A glutamate puts a negative charge partway along a largely hydrophobic strand of our target, bacterial elongation factor Ts. A 65-residue minibinder is modelled against this strand. All structures and changes in binding here are computed, and none is measured.

Target sequence: MIKAELVKELRERTGSGIMDCKKALQETKGDLEKAIIYLRERGLAAAAKKAGRATKDGYIDAYIHAGGKLGVLIEVNCETDFVAKTDDYRHLCRELAMQVAAANPLYVERTDVPQERIDTEKSVLETQAKNEGKPDKVVEKIVTGRMEKFYQEICLMEQPYIREPDRIVKDLDQ

Starting binder: MKKYDIYIIKFDYEDDKPTEMMVIQSRKITPDTILRIKDVLEELVEQGEITEEVKDEILEVIKSQ

In silico complex, binder last:
Amino acid sequence: MIKAELVKELRERTGSGIMDCKKALQETKGDLEKAIIYLRERGLAAAAKKAGRATKDGYIDAYIHAGGKLGVLIEVNCETDFVAKTDDYRHLCRELAMQVAAANPLYVERTDVPQERIDTEKSVLETQAKNEGKPDKVVEKIVTGRMEKFYQEICLMEQPYIREPDRIVKDLDQ
Amino acid sequence: MKKYDIYIIKFDYEDDKPTEMMVIQSRKITPDTILRIKDVLEELVEQGEITEEVKDEILEVIKSQ
């Protein structure tokens, strides 16, 4: 016999129908947390009100572009417990998702770029500098500077922030 | 910025069917992240933001990682 109070609480937390809640509690022997999981696994529970959710170490969110045919799902996890304010983290996740949608990065950080891709880009930039008539003496310096611009284009954390291009994405939590 | 582990799925779709998907990540996806993504996708379906077909295709891609 499952108590009506448990069924009511499960309904409030999941948005599921009363009969589905009763079945879930019966299958999980009155364990509310297991019943929530049971309902979610079967697609019978509404997700939380918000697309975004706090996690132990971070946050997950989704951005669906209005009128467009594009979506971005993002999870951002912090290495420390210094994720102190849920509202700030929700904002960061939303802004990062919008940045991805608008600026099309290929990588999160420059350390994620495969060495083969780096070598290819350096070779291209070297050839371009030589074709522009640059002396061999300075080609390496020119390529190094142009590689910085390459990283700033393709790495999310190094991109100019689309809302305030004077800021860099990696500085948004400051 | 504090150092974050970031997992991103960018997806395009046409006629309510996914056409392209891109995964951008600084760390390998975990089972916990898969479950959290599933919850978010289910909410988006219920809100009418994406279709069940888009949800299922995204889930197939992330489970194959």
């Amino acid at each position: 016999m499952i108590k009506a109070e448990l069924v009511k609480e499960l309904r409030e937390r999941t948005g599921s129908g009363i009969m589905d809640c009763k079945k879930a509690l019966q299958e999980t022997k009155g364990d509310l947390e297991k019943a929530i999981i049971y309902l979610r696994e079967r697609g019978l529970a509404a997700a939380a009100k918000k697309a975004g959710r706090a996690t132990k170490d971070g946050y997950i969110d989704a951005y669906i572009h209005a009128g467009g045919k594009l979506g971005v799902l993002i999870e951002v996890n912090c290495e420390t417990d210094f994720v102190a304010k849920t509202d700030d983290y929700r904002h960061l996740c939303r802004e990062l998702a919008m940045q991805v949608a608008a600026a099309n990065p290929l990588y999160v950080e420059r350390t994620d770029v495969p060495q083969e891709r780096i070598d290819t880009e350096k070779s291209v930039l070297e050839t371009q500098a030589k074709n522009e008539g640059k002396p061999d003496k300075v080609v390496e310096k020119i390529v190094t500077g142009r590689m910085e611009k390459f990283y700033q284009e393709i790495c999310l954390m190094e991109q100019p922030y689309i809302r305030e291009p004077d800021r860099i994405v990696k500085d948004l939590d400051q | 910025m504090k150092k974050y582990d970031i997992y991103i799925i960018k997806f395009d779709y046409e006629d309510d069917k996914p056409t392209e998907m891109m995964v951008i990540q600084s760390r390998k996806i975990t089972p916990d992240t898969i479950l959290r993504i599933k919850d978010v996708l289910e909410e988006l379906v219920e809100q009418g933001e994406i279709t069940e077909e888009v949800k299922d295709e995204i889930l197939e891609v992330i489970k194959s990682q």

That glutamate is the target's E75. The binder's first strand pairs with the target's through backbone hydrogen bonds, its second strand meets target residues P105 to Y107, and its helix covers target I60 and I64. Every swap is in the binder, and each variant is compared with the template, the best design so far.

## Variant 1: I8Q and T33V

Q: Do I8Q and T33V leave the target bound more firmly than the starting binder does?

A: No, less firmly in the prediction, so the template stays. In it, I8 on the first strand lies against target I74 and V100, and the helix's T33 hydrogen-bonds to target E75. The variant cannot be placed reliably, but a polar amide among hydrophobic neighbours and a missing hydroxyl are both plausible costs.

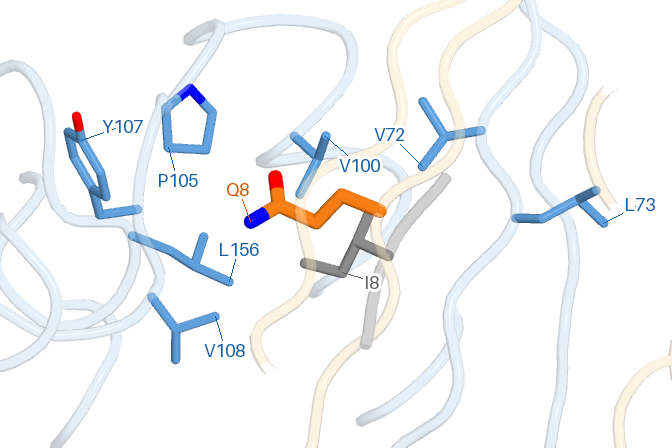
I8Q near target V72, V100 and V108, with the old side chain gray, the new one orange and target residues blue. Only one of the repeated predictions is pictured each time, with dashes for its possible hydrogen bonds; the discussion ignores those that don't recur across predictions.

## Variant 2: Y4R and K10R

Q: Compared with the template, do Y4R and K10R improve binding?

A: Yes, predicted binding improves, and this becomes the template. In the opening loop, R4 turns tyrosine's hydrogen bond with target D173 into a salt bridge while still touching target V76 and Y89. On the first strand, R10 keeps lysine's contacts with target L70, V72 and V100, and trades a hydrogen bond to N104 for bonds to the backbone of V100 and A101. Arginine's long stem and branched donor tip seem to suit both places, though the credit cannot be divided.

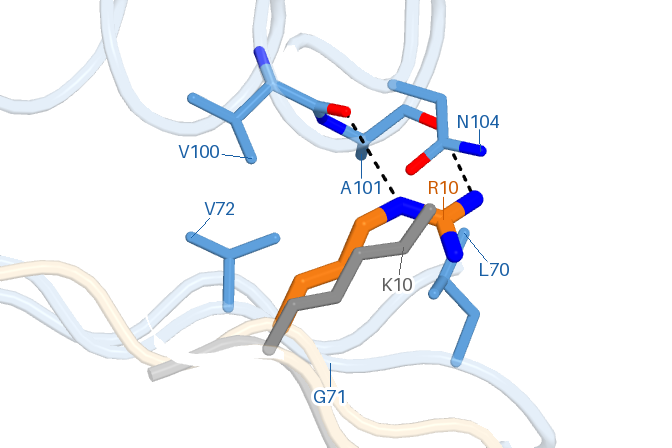
K10R among target L70, V72, V100, A101 and N104.

## Variant 3: R4M and Q25E

Q: Would you expect R4M and Q25E to help the binder engage the target?

A: No, they should hinder engagement, and neither is kept. M4 retains only target V76, losing Y89, L92 and the salt bridge to D173. Position 25, on the second strand, just grazes the target either way, so the loss at position 4 is the likelier cause.

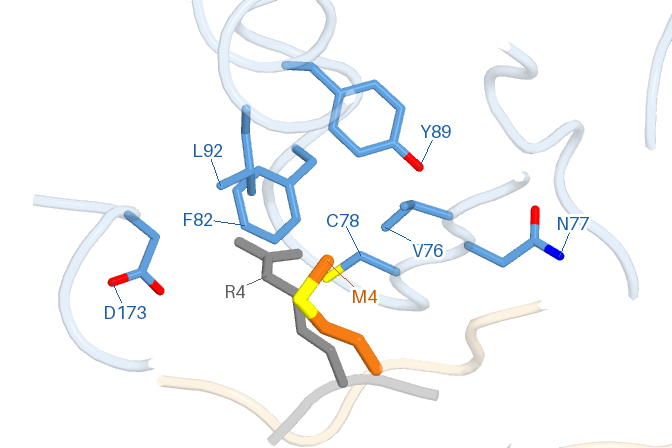
R4M near target V76, Y89, L92 and D173.

## Variant 4: L35I and L44F

Q: Is the target held more firmly with L35I and L44F?

A: No, the modelled hold is weaker, and the template stands. Both sit in the helix, where position 35 makes no lasting target contact and F44 touches target A62 and I64 just as leucine does. The ring gains no partners, and binder R36 exchanges a salt bridge to target D57 for a hydrogen bond to the backbone of G58. These contacts give no clear cause.

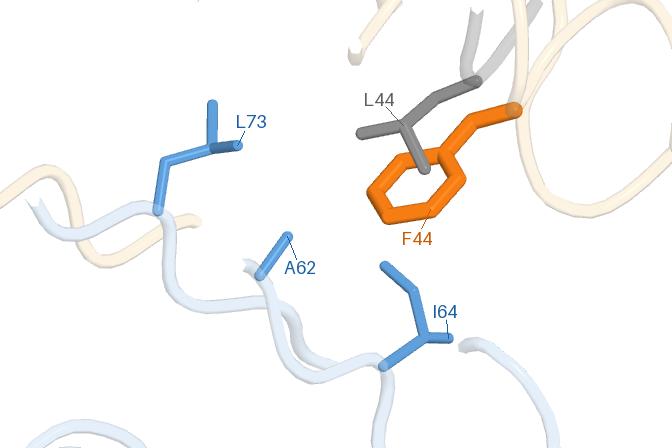
L44F beside target A62, I64 and L73.

## Variant 5: M1W and K38Y

Q: Does the version with M1W and K38Y bind better than the template?

A: No, computed binding declines, so both are dropped. W1 adds target V76, L92 and L96 to methionine's contacts and hydrogen-bonds to K170 and D173, while the helix's Y38 newly reaches target R40. Binder R4 loses target V76, so the indole may be crowding it out. More contacts need not make a better design.

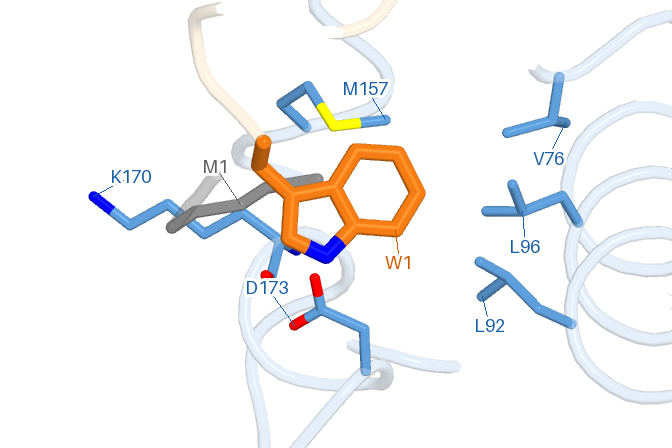
M1W near target V76, L92, L96, M157, K170 and D173.

## Variant 6: K3R and R10V

Q: Should K3R and R10V help engagement?

A: No, they are expected to hinder it, and the template remains. R3 loses lysine's salt bridge to target E109. V10 merely brushes the hydrophobic patch that arginine covers, and its side chain cannot hydrogen-bond to the backbone of target V100 and A101. Either loss could matter.

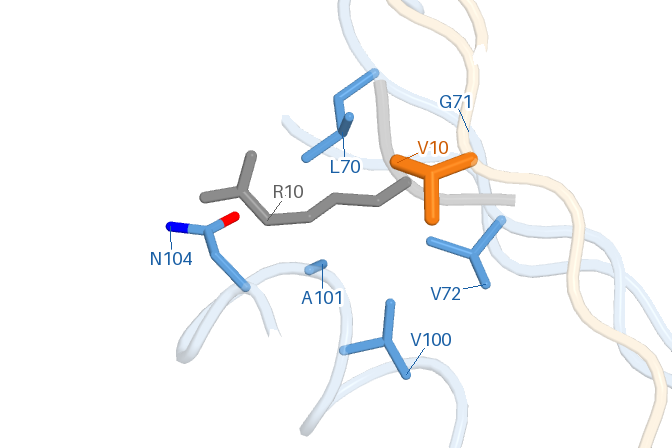
R10V near target L70, V72, V100 and A101.

## Variant 7: D32R and L44F

Q: Do D32R and L44F tighten the hold on the target?

A: No, it is predicted to be far looser, and neither carries forward. In the helix, R32 replaces a like-charge pairing with target D57 by a salt bridge, which looks favorable. F44 again touches target A62 and I64. The contacts do not explain the drop, although L44F has now appeared in two setbacks.

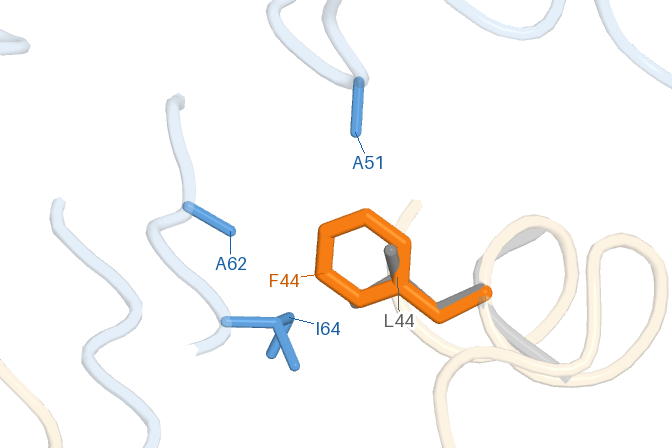
L44F near target A51, A62 and I64.

## Variant 8: I9V and Y13W

Q: Is binding improved by I9V and Y13W?

A: Yes, modelled binding improves, giving a new template. On the first strand, V9 keeps both the backbone pairing and the side-chain contact with target L73. W13 preserves the pairing with target K69, gives up tyrosine's hydrogen bond to G68 and reaches I64. The broader ring may cover this hydrophobic spot better, but neither swap is tested alone.

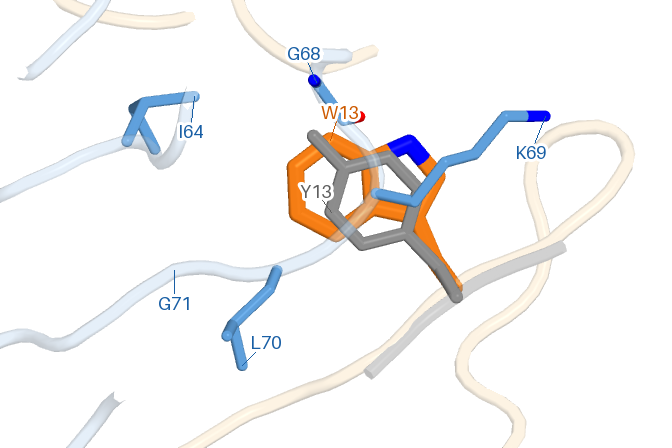
Y13W near target I64, G68, K69 and L70.

## Variant 9: R10L and T33I

Q: Would R10L and T33I help the binder engage?

A: No, they should hinder it greatly, so the template is unchanged. L10 touches only target L70, losing arginine's other contacts and its hydrogen bonds. I33 still meets target E75 but cannot hydrogen-bond to it, and binder R36 loses its salt bridge there too. Hydrophobic bulk seems a poor substitute for these polar links.

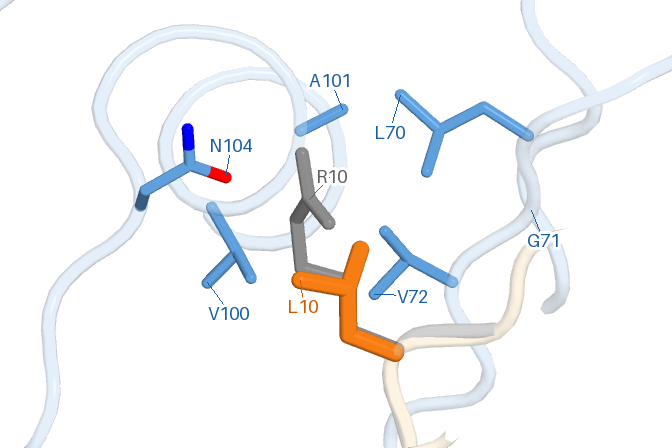
R10L near target L70, V72, V100 and N104.

## Variant 10: K3L and L44E

Q: Is the target bound more firmly after K3L and L44E?

A: No, far less firmly in the model, and both are discarded. K3 only grazes target E79 in this template, whereas L3 reaches V76, and the loop rearranges so that binder R4 loses its salt bridge to target D173. E44 gains a salt bridge to target R53 but leaves I64. The new contacts apparently fail to repay the losses.

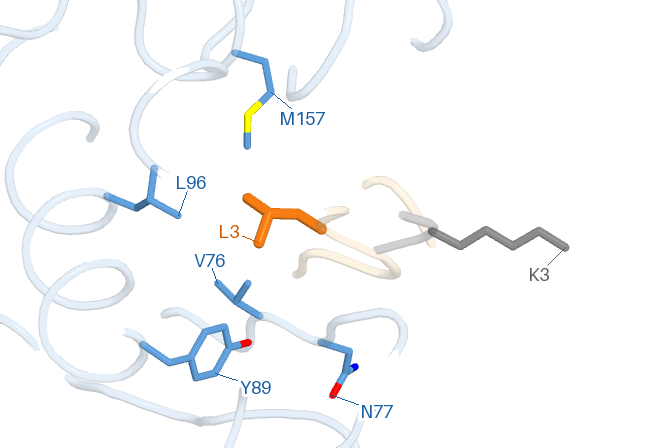
K3L near target V76, N77 and Y89.

## Variant 11: Y7R and R27Y

Q: Against the template, do Y7R and R27Y improve binding?

A: No, predicted binding declines sharply, and the template holds. R7 keeps the strand pairing and adds a salt bridge to target E75, while Y27, in a loop, exchanges arginine's salt bridge with E75 for hydrogen bonds to E75 and N77. Binder S26 also leaves target V108. The salt bridge has in effect moved, and the contacts do not account for so large a penalty.

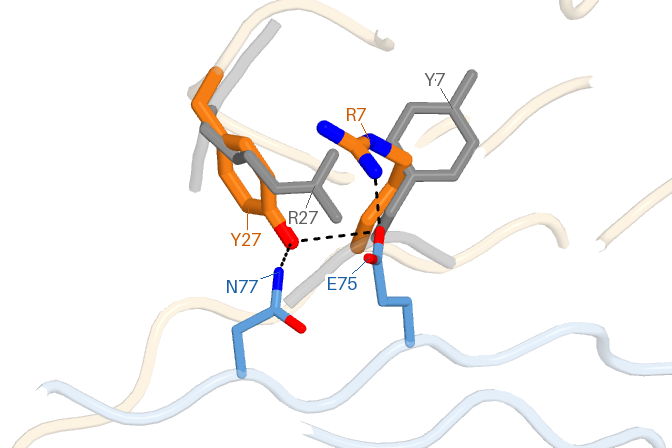
Y7R and R27Y beside target E75 and N77.

## Variant 12: V23H and I24P

Q: Would you expect V23H and I24P to aid engagement?

A: No, they should hinder it badly, and neither is kept. Position 23 has no stable target contact either way, but P24 loses all of isoleucine's contacts with target P105 to V108. The binder shifts, and its W13 leaves target I64. Proline lacks a backbone NH and probably distorts the second strand.

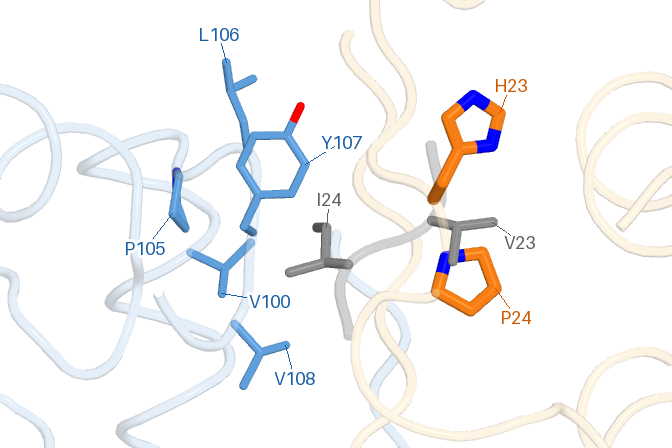
I24P and V23H near target P105, L106, Y107 and V108.

## Variant 13: S26D and R36K

Q: Do S26D and R36K give a firmer grip?

A: No, the computed grip is much weaker, so the template stays. D26 still touches target V108 but brings a negative charge near E109 and D112. In the helix, K36 keeps target T55 yet loses arginine's salt bridge to E75. Added repulsion and lost attraction may both contribute.

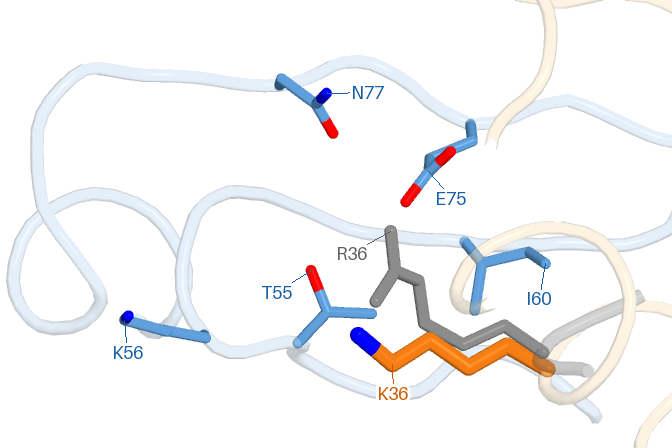
R36K near target T55, I60 and E75.

## Variant 14: D15R and I24F

Q: Does binding improve with D15R and I24F?

A: No, it falls steeply in the prediction, and both are dropped. Loop position 15 makes no lasting target contact with either residue. F24 keeps target P105 and L106 but loses Y107 and V108, suggesting that a flat ring fits this loop less well than branched isoleucine.

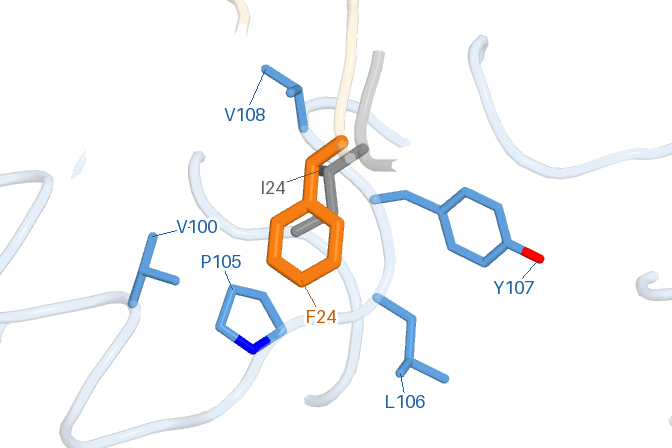
I24F near target P105, L106, Y107 and V108.

## Variant 15: V9A and L44Y

Q: Should V9A and L44Y help the binder engage?

A: No, they are expected to hinder it severely, and the template remains. In it, V9 touches target L73, and L44 touches A62 and I64. The variant has no trustworthy placement, so we can only suspect that alanine leaves a gap or that tyrosine is too bulky and polar.

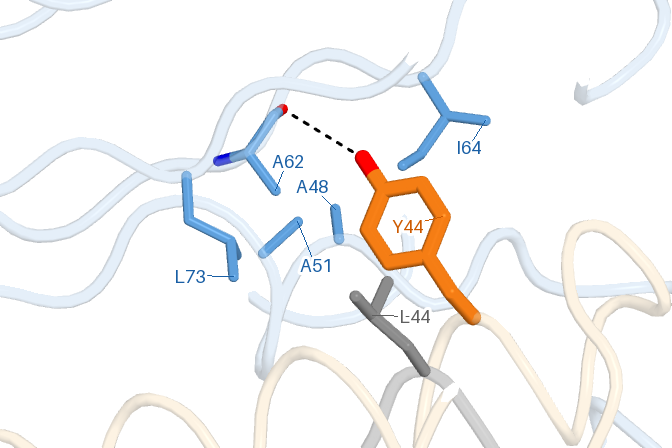
L44Y near target A62, I64 and L73.

## Variant 16: K3R and L44E

Q: Is the target held more tightly with K3R and L44E?

A: No, the predicted hold is far weaker, and neither carries forward. R3 forms a salt bridge with target E109, and E44 forms one with target R53. However, E44 and binder W13 both lose target I64, and binder R36 loses its salt bridge to E75. A carboxylate probably suits the hydrophobic patch at I64 poorly.

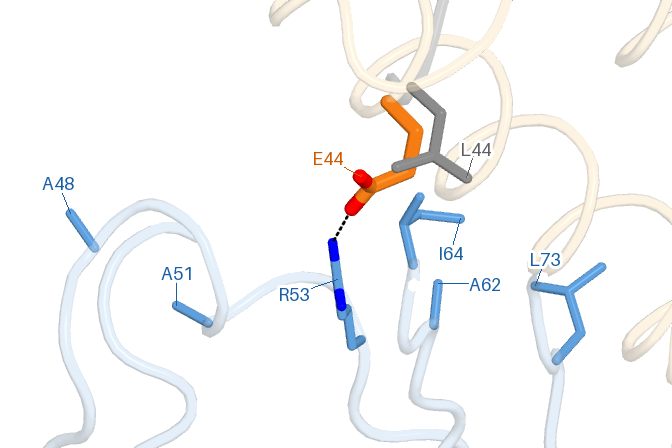
L44E near target R53, A62 and I64.

## Variant 17: F11N and E14K

Q: Do F11N and E14K improve on the template's binding?

A: No, modelled binding declines greatly, and the template stands. There, F11 pairs with the backbone of target G71 and covers G71 to L73, while E14 has no stable target contact. The variant's position is too uncertain to read, but losing that aromatic cover is the likelier cause.

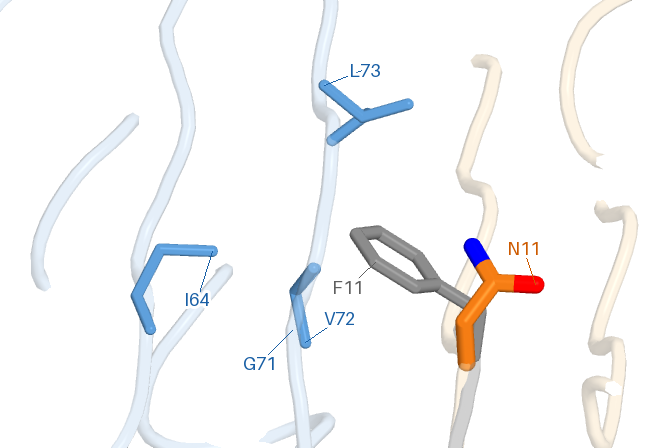
F11N, laid onto the template's pose, near target G71, V72 and L73.

## Variant 18: I6M and D12V

Q: Would I6M and D12V help engagement?

A: Yes, they should help, and this becomes the template. On the first strand, M6 keeps target V76 and V108 and extends to L96 and M157. Position 12 only skims target K69 and L70, before and after. Methionine's flexible reach is the most visible explanation, though valine's preference for strands may also help.

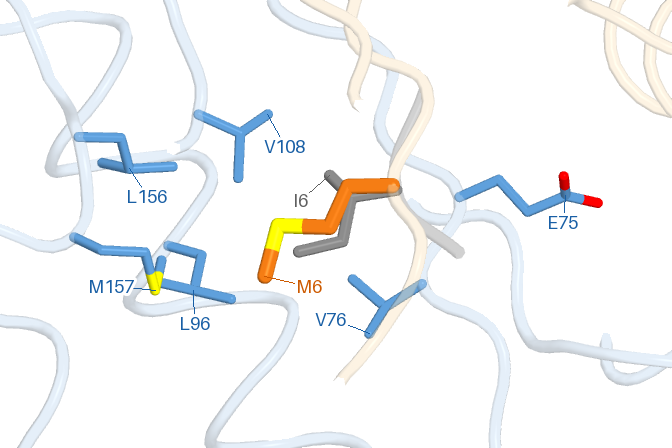
I6M among target V76, L96, V108 and M157.

## Variant 19: M1S and Y7L

Q: Do M1S and Y7L leave the target bound more firmly?

A: No, about as firmly in the prediction, so the template stays. S1 loses methionine's contacts with target L92, M157, K170 and D173, while L7 keeps the backbone pairing with E75. Neither original side chain seems essential, unless the two effects cancel.

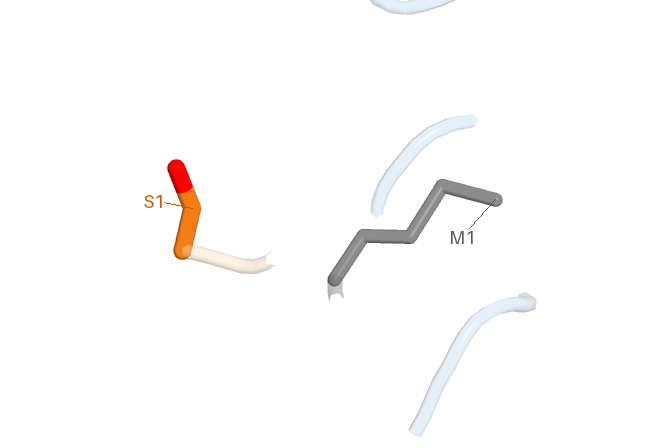
M1S, with no target residue close enough to be drawn.

## What the target wants

The best design is variant 18, which carries Y4R, I6M, I9V, K10R, D12V and Y13W and is predicted to bind far better than the starting binder, with a confidently modelled interface.

Final binder: MKKRDMYIVRFVWEDDKPTEMMVIQSRKITPDTILRIKDVLEELVEQGEITEEVKDEILEVIKSQ

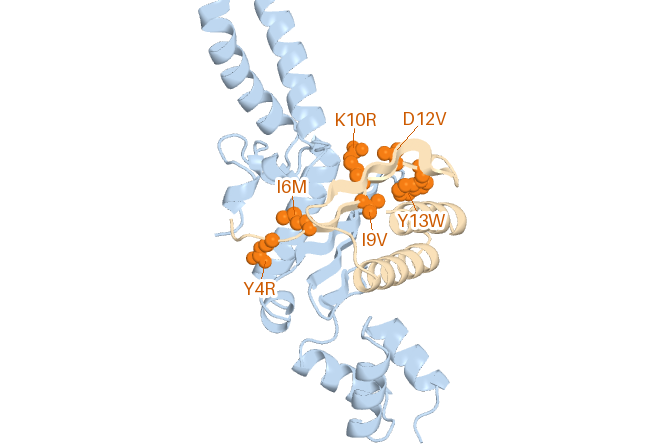
The final complex, with the target pale blue, the binder pale orange and side chains that differ from the start as orange spheres.

Swaps always come in pairs, so preferences at single positions are inferences. The predictions favor a binder strand paired with the target's through positions 5, 7, 9, 11 and 13. Along it they favor flexible methionine at 6, hydrophobic residues at 8 and 9, and aromatic rings at 11 and 13. Isoleucine suits 24, against target P105 to V108, and leucine suits 44, against target A62 and I64.

For polar links, they favor arginine at 4 for target D173, arginine at 10 for the backbone of target V100 and A101, and binder R27, T33 and R36 around target E75.

They disfavor shorter hydrophobic residues at 10, proline or phenylalanine at 24, rings or glutamate at 44, polar residues at 8 and 11, and an acid at 26. An extra salt bridge is no assurance of better predicted binding, especially when it costs an existing contact.